# Minibinder replacements against a cyanobacterial DUF5678 protein

A phenylalanine, the second of an adjacent pair, sits in a loop near the C terminus of the target, a DUF5678 domain-containing protein from Cyanophyceae. The binding site runs from this aromatic patch across helices and a strand to the target's N terminus.

Target sequence: MNLSSIDGIDIDRITYLQQQEALFEQAKPNLLEQYLGEFVAFENAVLDHDRDERKLAERIYKKYGDRDILIKQVLLRNPKFFVHI

Starting binder, 87 residues: SAEEEEFLRLIQEFLDRLKRLLERSGAPEAVRNLYEQKMLQAALQLIEFYEALRRGGEPPPEEEEFPITGDQFRRAVEENLDFILRQ

This is the structural model for those sequences.
């Protein structure tokens, strides 16, 4: 599949986020013990967390700018296709 | 294949719609960044699923009802876009 044909998709961003997603999944058993139901900001490890996704995103943006830091809710099963709050 | 091209087209339309709506919303940059990331994550999940099906390999570990037609995909995109914008 040629991802570069999709306007607005940056291959480097996608690759980086896929790497961070894999690391998140590896850490998930430990994350479930500490953060079940919370959102985490994740780049190689948890940088910050909050029960409120918007508050977390605002803090992360203030601290790191528009850097690609994964923000995910810690759940037993990940949603398919789309993420809801 | 024709199915593959249709999926890519729908993903591009989804991304374009979300970008336009976020720009019009006046949302803070942090919120726009968050939803742009959600958009990319959703697109990646759909691409991964489509490629797994195309290879004839095993479906992803979560095998609940999975939209496999263009109409089902379009409907799911529109529903999630509406949900995101109400937040």
């Amino acid at each position: 599949m040629n991802l570069s044909s999709i306007d607005g998709i940056d291959i480097d961003r996608i690759t980086y986020l896929q790497q961070q997603e894999a690391l998140f999944e590896q850490a998930k058993p430990n994350l479930l013990e500490q953060y079940l139901g919370e959102f985490v900001a994740f780049e190689n490890a948890v940088l910050d967390h909050d029960r409120d996704e918007r508050k977390l995103a605002e803090r992360i943006y203030k601290k790191y700018g528009d850097r690609d830091i994964l923000i995910k809710q810690v759940l037993l099963r990940n949603p398919k296709f789309f993420v809801h709050i | 294949s024709a199915e593959e091209e249709e999926f890519l087209r729908l993903i591009q339309e989804f991304l374009d719609r979300l970008k336009r709506l976020l720009e019009r919303s006046g949302a803070p940059e942090a919120v726009r960044n968050l939803y742009e990331q959600k958009m990319l994550q959703a697109a990646l999940q759909l691409i991964e699923f489509y490629e797994a099906l195309r290879r004839g390999g095993e479906p992803p570990p979560e095998e609940e009802e999975f939209p496999i037609t263009g109409d089902q995909f379009r409907r799911a995109v529109e529903e999630n876009l509406d949900f995101i914008l109400r937040q």

The binder's second helix supplies most of the starting interface, while the first meets the target's N-terminal segment and the third reaches its C-terminal loop. All structures and effects on binding described here are computational predictions, not measurements. Each step makes replacements in the binder and is compared with the reference, the best design up to that point.

## Step 1: E4→K/E51→S/F66→H

E4→K/E51→S/F66→H is predicted to diminish binding. Both original glutamates lie against target M1, whereas binder F66 has no steady contact. Losing two acids near the target's positive amino terminus may be costly, but the variant cannot be placed reliably enough to tell.

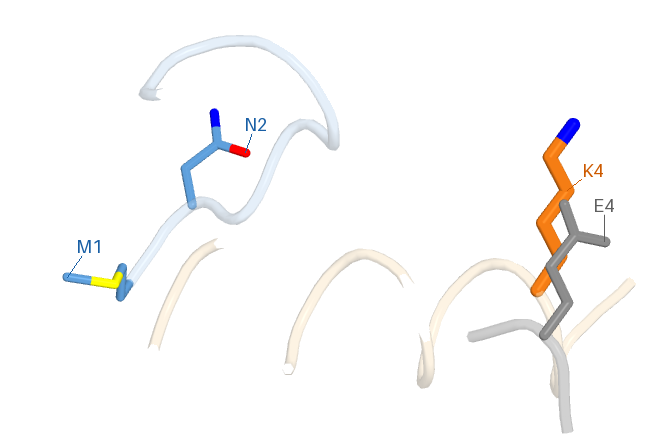
E4→K beside target M1 and N2, with the old side chain gray, the new one orange and target residues blue. These views use one predicted model apiece and draw its polar contacts as dashes; the description keeps to bonds found in a majority of the models.

## Step 2: E5→R/V77→I

With E5→R/V77→I, predicted affinity is essentially unchanged. Binder position 5 makes no lasting contact with either charge. In helix 3, the longer isoleucine reaches target F82, which valine does not, yet the pair brings no net benefit and is not kept.

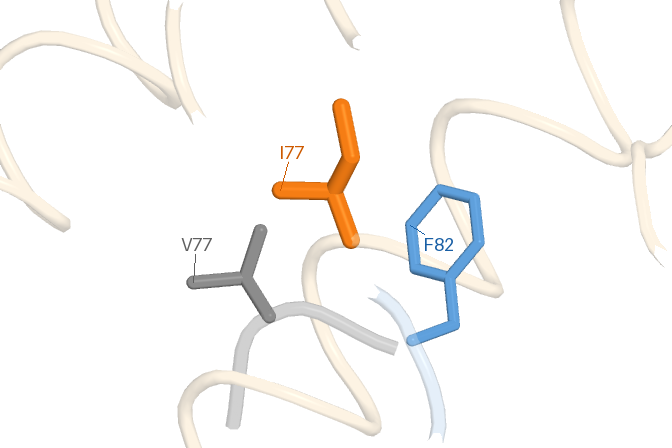
V77→I near target F82, with the old binder laid onto the new pose.

## Step 3: L15→Q/V31→A

After L15→Q/V31→A, predicted affinity decreases. In the reference, binder L15 rests on target I9 and binder V31 on target R54. A polar amide and a lone methyl group plausibly weaken that hydrophobic packing, although the new binding geometry is uncertain.

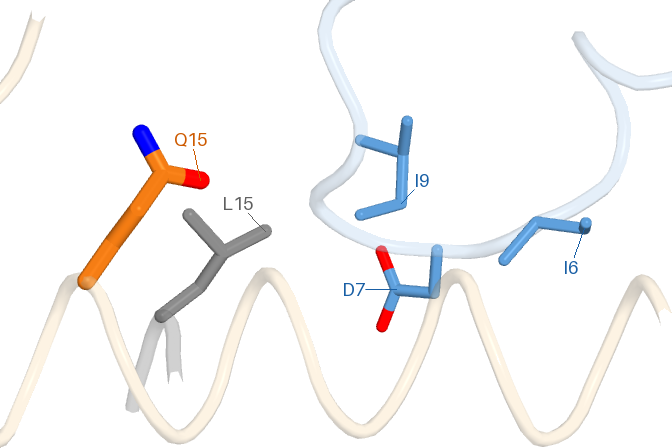
L15→Q with target I6, D7 and I9.

## Step 4: L8→Y/A30→Q/F66→L

L8→Y/A30→Q/F66→L is predicted to diminish binding. Binder L8 fits against target M1 and I6, and binder A30 against target E58 and Y61. Larger side chains could crowd either spot, or changing F66 could disturb the binder itself. No dependable complex emerges to distinguish these possibilities.

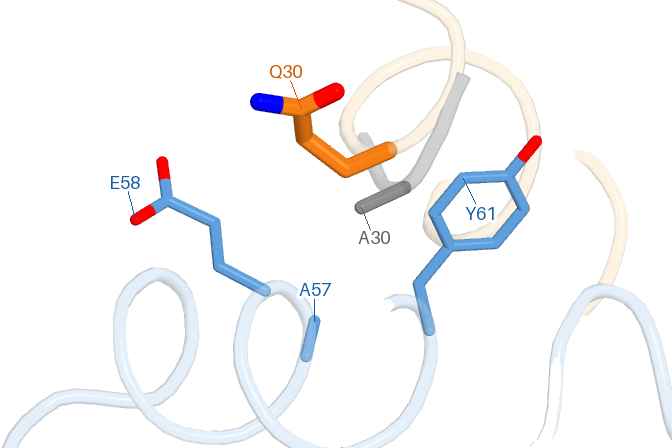
A30→Q with target A57, E58 and Y61.

## Step 5: N33→H/L40→N/V77→W

N33→H/L40→N/V77→W leaves predicted affinity about level. The histidine settles against target Y61 and D66, which the old asparagine only brushes. Binder position 40 shifts from target R13 to I14, and the tryptophan merely grazes target F82. Other binder residues pick up contacts with target L17 and F82, but binder E36 loses its salt bridge to target R13. Gains and losses may cancel, and the reference stands.

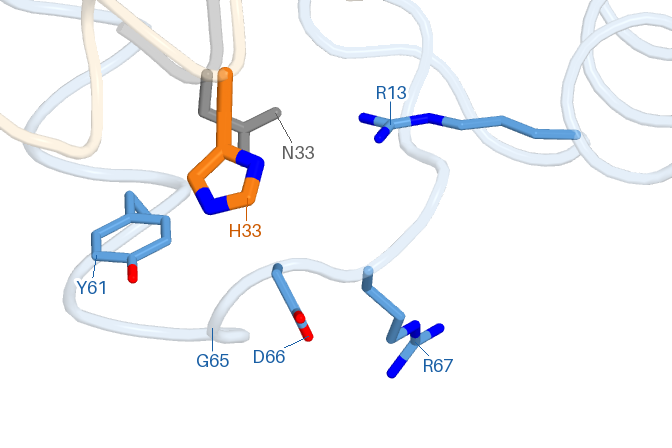
N33→H with target R13, Y61, G65, D66 and R67.

## Step 6: L34→Y/K38→R

For L34→Y/K38→R, predicted affinity decreases. Binder L34 nestles among target E53, A57 and I71, while binder K38 forms a salt bridge with that same E53. Arginine preserves the charge, so added bulk is a plausible problem, but the variant's position on the target is unresolved.

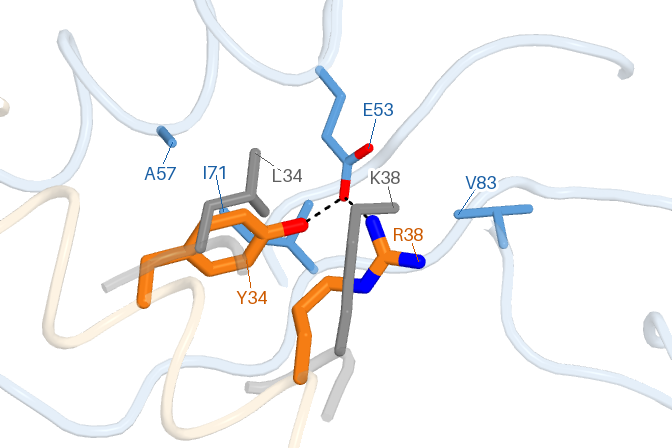
L34→Y/K38→R with target E53, A57, I71 and V83.

## Step 7: L15→F/V31→I

L15→F/V31→I is predicted to boost binding and becomes the reference. The phenylalanine spans target I6 and I9, where leucine reaches only I9, and the isoleucine stays against target R54. Binder L40 also gains target I9, though binder E29 loses its hydrogen bond to target Y61. Together with step 3, this suggests that the pair benefits from more hydrophobic surface.

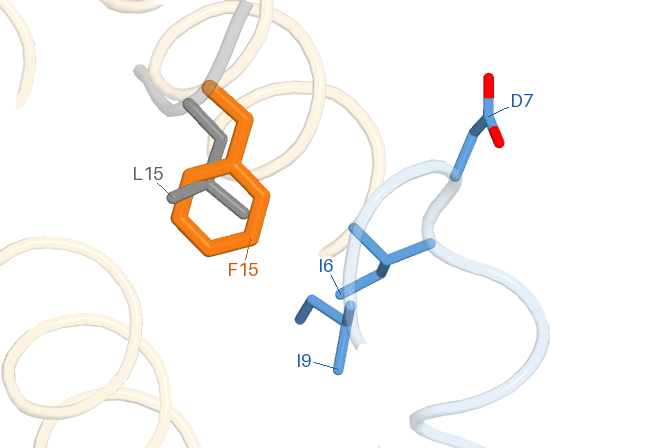
L15→F with target I6, D7 and I9.

## Step 8: A30→G/I84→V

A30→G/I84→V has no clear effect on predicted affinity and is set aside. Without its methyl group, binder position 30 only skims target E58 and Y61. Its neighbors may compensate: binder P28 and I31 meet target E58, and binder E29 regains its hydrogen bond to target Y61. Either side chain at binder position 84 just grazes target I85.

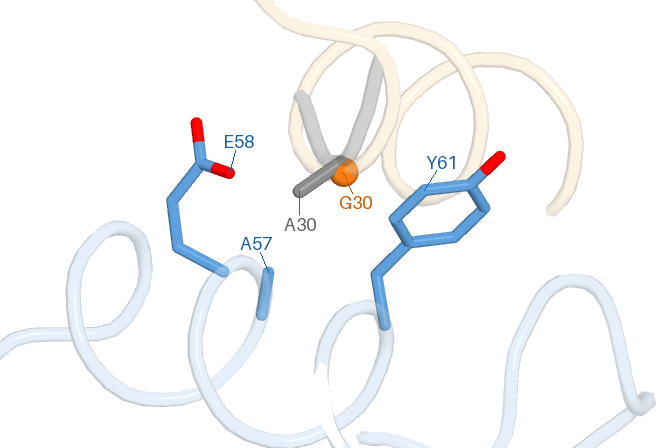
A30→G with target A57, E58 and Y61.

## Step 9: Q41→L/A43→I/L44→A/I47→V

With Q41→L/A43→I/L44→A/I47→V, predicted affinity increases, and all four replacements carry forward. The old glutamine hardly reaches target L70, whereas the new leucine lies against target L17 and E21. The isoleucine turns a glancing contact with target I9 into proper packing. Alanine gives up most of position 44's contact with target I14 and Q18, and valine touches target M1 as well as L3. Redistributing hydrophobic bulk along helix 2 probably improves the fit, though no single replacement can take the credit.

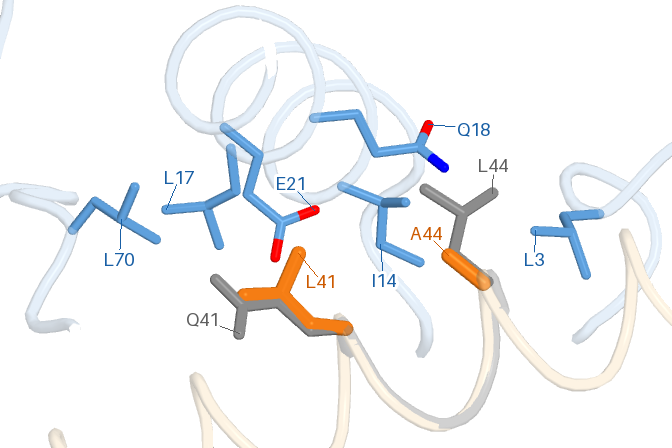
Q41→L/L44→A with target L3, I14, L17, Q18, E21 and L70.

## Step 10: E29→P/G56→A

E29→P/G56→A is predicted to boost binding, giving a new reference. Proline rests on target Y61, as glutamate does, and position 56 has no steady contact in either form. Binder I84 gains target R54, while some packing on target F82 and I85 disappears. Proline suits the start of a helix and alanine favors helices more than glycine does, so the benefit may come from a steadier helix 2.

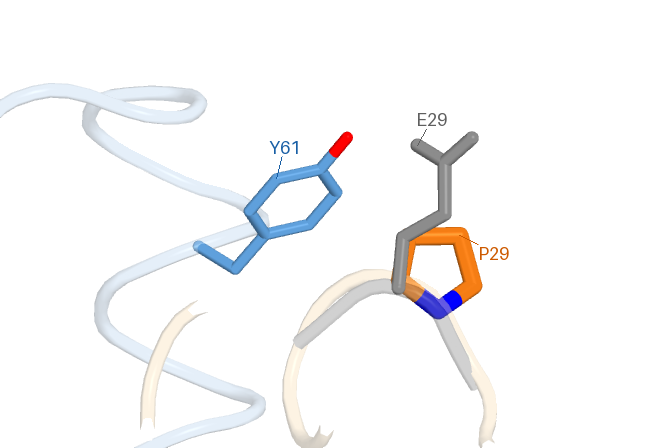
E29→P beside target Y61.

## Step 11: E4→W/L46→F

E4→W/L46→F is predicted to diminish binding. The aromatic side chains keep their predecessors' partners, target M1 and F81 respectively. However, binder F7 and L8 lose target M1, and binder P67 loses target F81. The larger rings may displace their neighbors without adding useful contact.

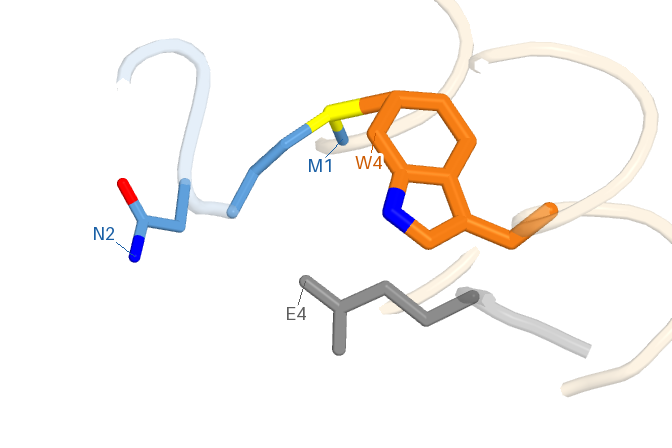
E4→W beside target M1 and N2.

## Step 12: L34→F/P67→Q

Following L34→F/P67→Q, predicted affinity decreases. Phenylalanine meets the same target residues as leucine, E53, A57 and I71, while glutamine gives up proline's contact with target F81. A poorer fit for the ring or the added polarity in helix 3 could be responsible.

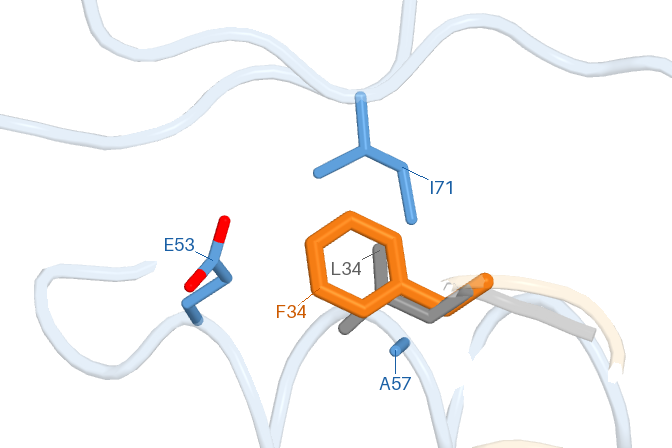
L34→F with target E53, A57 and I71.

## Step 13: L34→F/I43→L

L34→F/I43→L is predicted to diminish binding sharply. Both positions keep their partners, with the new leucine still on target I9. Binder P67 loses target F81 and binder I84 loses target R54, which hardly explains so large a drop. Every variant with an aromatic at binder position 34 fares worse, suggesting limited room there, and the altered branching at 43 may add to the cost.

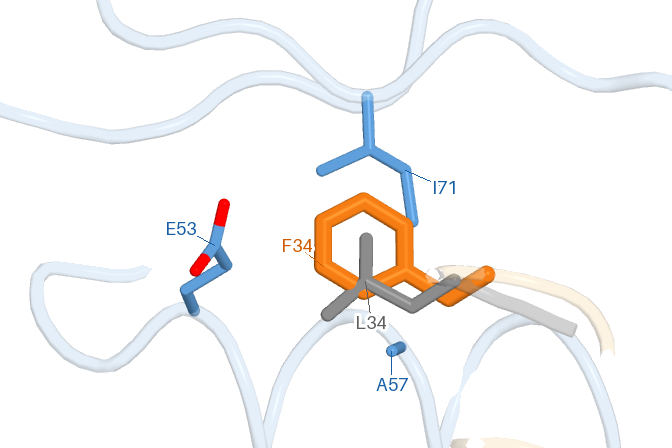
L34→F with target E53, A57 and I71.

## Step 14: P67→L/T69→V/G70→S

With P67→L/T69→V/G70→S, predicted affinity increases, and this variant takes over as the reference. Leucine gives up proline's contact with target F81, so that contact appears dispensable. Where threonine and glycine make no steady contact, valine now lies against target F82 and serine brushes it. Binder L46 also gains target F82, binder F49 gains target I85, and binder A44 gains target Q18. A more hydrophobic surface around the target's aromatic loop is a likely explanation.

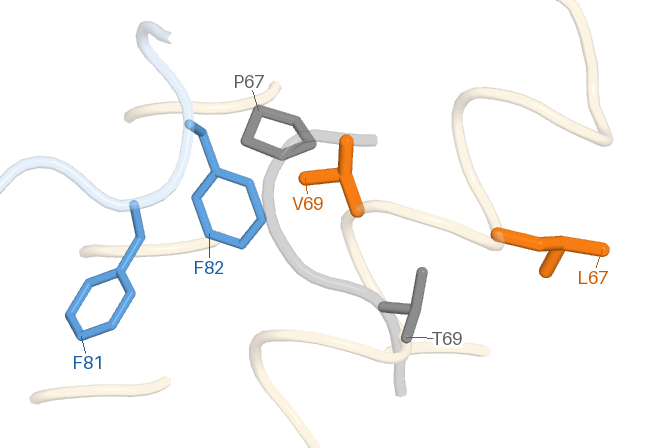
T69→V/P67→L with target F81 and F82.

## Step 15: L21→R/A27→R/A30→G

L21→R/A27→R/A30→G is predicted to diminish binding. Position 21 has no steady contact before or after, but the arginine at 27, in a binder loop, comes close to target R54 and may be repelled. Glycine trades alanine's packing on target E58 and Y61 for a backbone hydrogen bond to E58. The previous step's new contacts with target Q18 and I85 vanish, as does binder V69's with target F82.

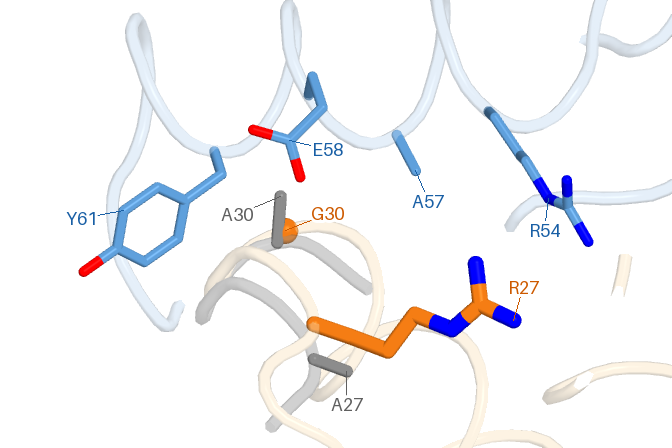
A30→G/A27→R with target R54, A57, E58 and Y61.

## Step 16: L21→R/L85→F

For L21→R/L85→F, predicted affinity decreases. Neither position steadily touches the target in either form, although binder I84 loses a backbone hydrogen bond to target R54. The effect may be indirect, perhaps through the binder's own packing.

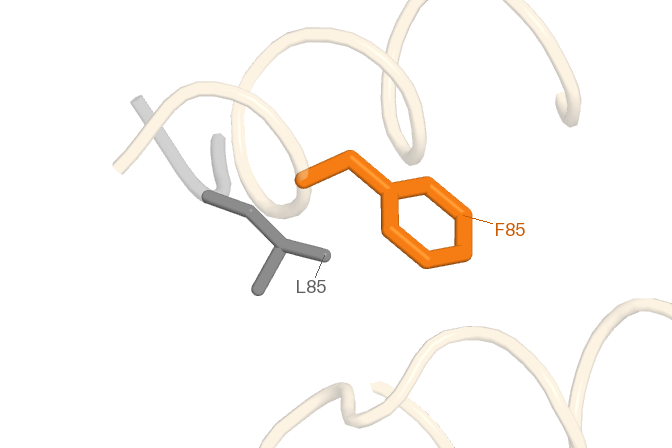
L85→F, with the old binder laid onto the new pose and no target residue close enough to draw.

## Step 17: A2→R/A27→R

A2→R/A27→R is predicted to diminish binding. Like the alanines, neither arginine holds a target contact, so direct repulsion from target R54 cannot explain both results with A27→R. Binder F73 loses target F81 and F82, and binder A42 loses target F82, while binder F49 gains it. A loosened aromatic patch may account for the decline, though how the replacements cause it is unclear.

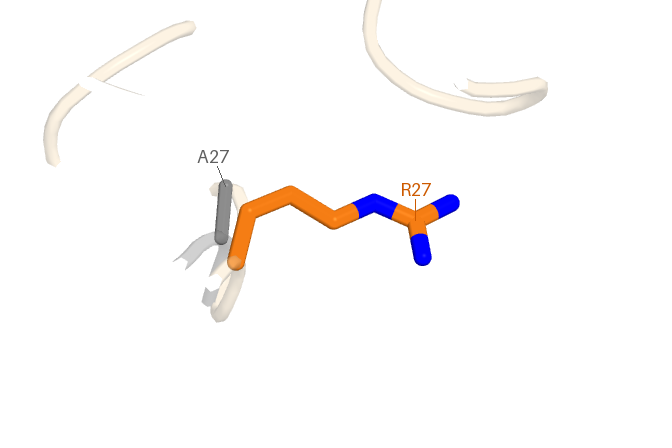
A27→R, with no target residue close enough to draw.

## What the target wants from a binder

The best design is the one from step 14, which also carries the replacements of steps 7, 9 and 10. Its predicted affinity is far higher than the starting binder's, and its interface is modelled with confidence.

Final binder: SAEEEEFLRLIQEFFDRLKRLLERSGAPPAIRNLYEQKMLLAIAQLVEFYEALRRAGEPPPEEEEFLIVSDQFRRAVEENLDFILRQ

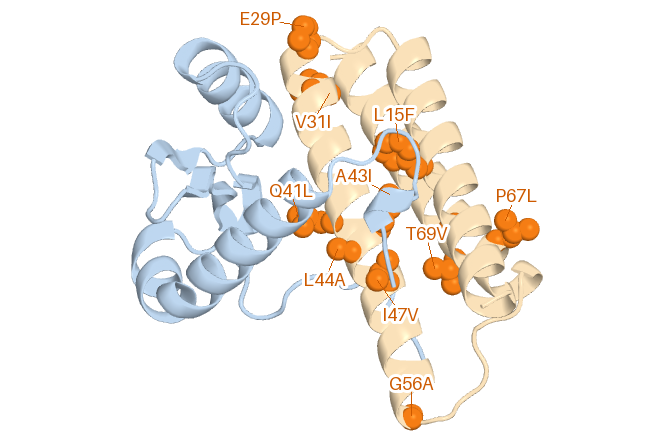
The final complex, with the target pale blue, the binder pale orange and side chains that differ from the start as orange spheres.

The predictions favor broad hydrophobic coverage of the target's N-terminal segment: binder F7, L8, I11, V47 and Y50 on target M1, L3 and I6, with binder F15 and I43 on target I9. Along helix 2, they favor compact P29 and A30 at target Y61, and aliphatic I31, L34 and L41 at target R54, I71 and L17 respectively. The target's F81 and F82 patch suits nonpolar partners, here binder A42, L46, V69 and F73.

Polar contacts persist from start to finish, though none is tested alone. Binder E36 and K38 pair with target R13 and E53, and binder Q37 hydrogen-bonds to the backbone of target I69 and I71.

Because replacements always come in groups, the cautions are tentative. The predictions disfavor aromatics at binder position 34, leucine at 43 combined with phenylalanine at 34, a polar 15 combined with a smaller 31, loss of glutamate at 4, and arginine at 21 or 27.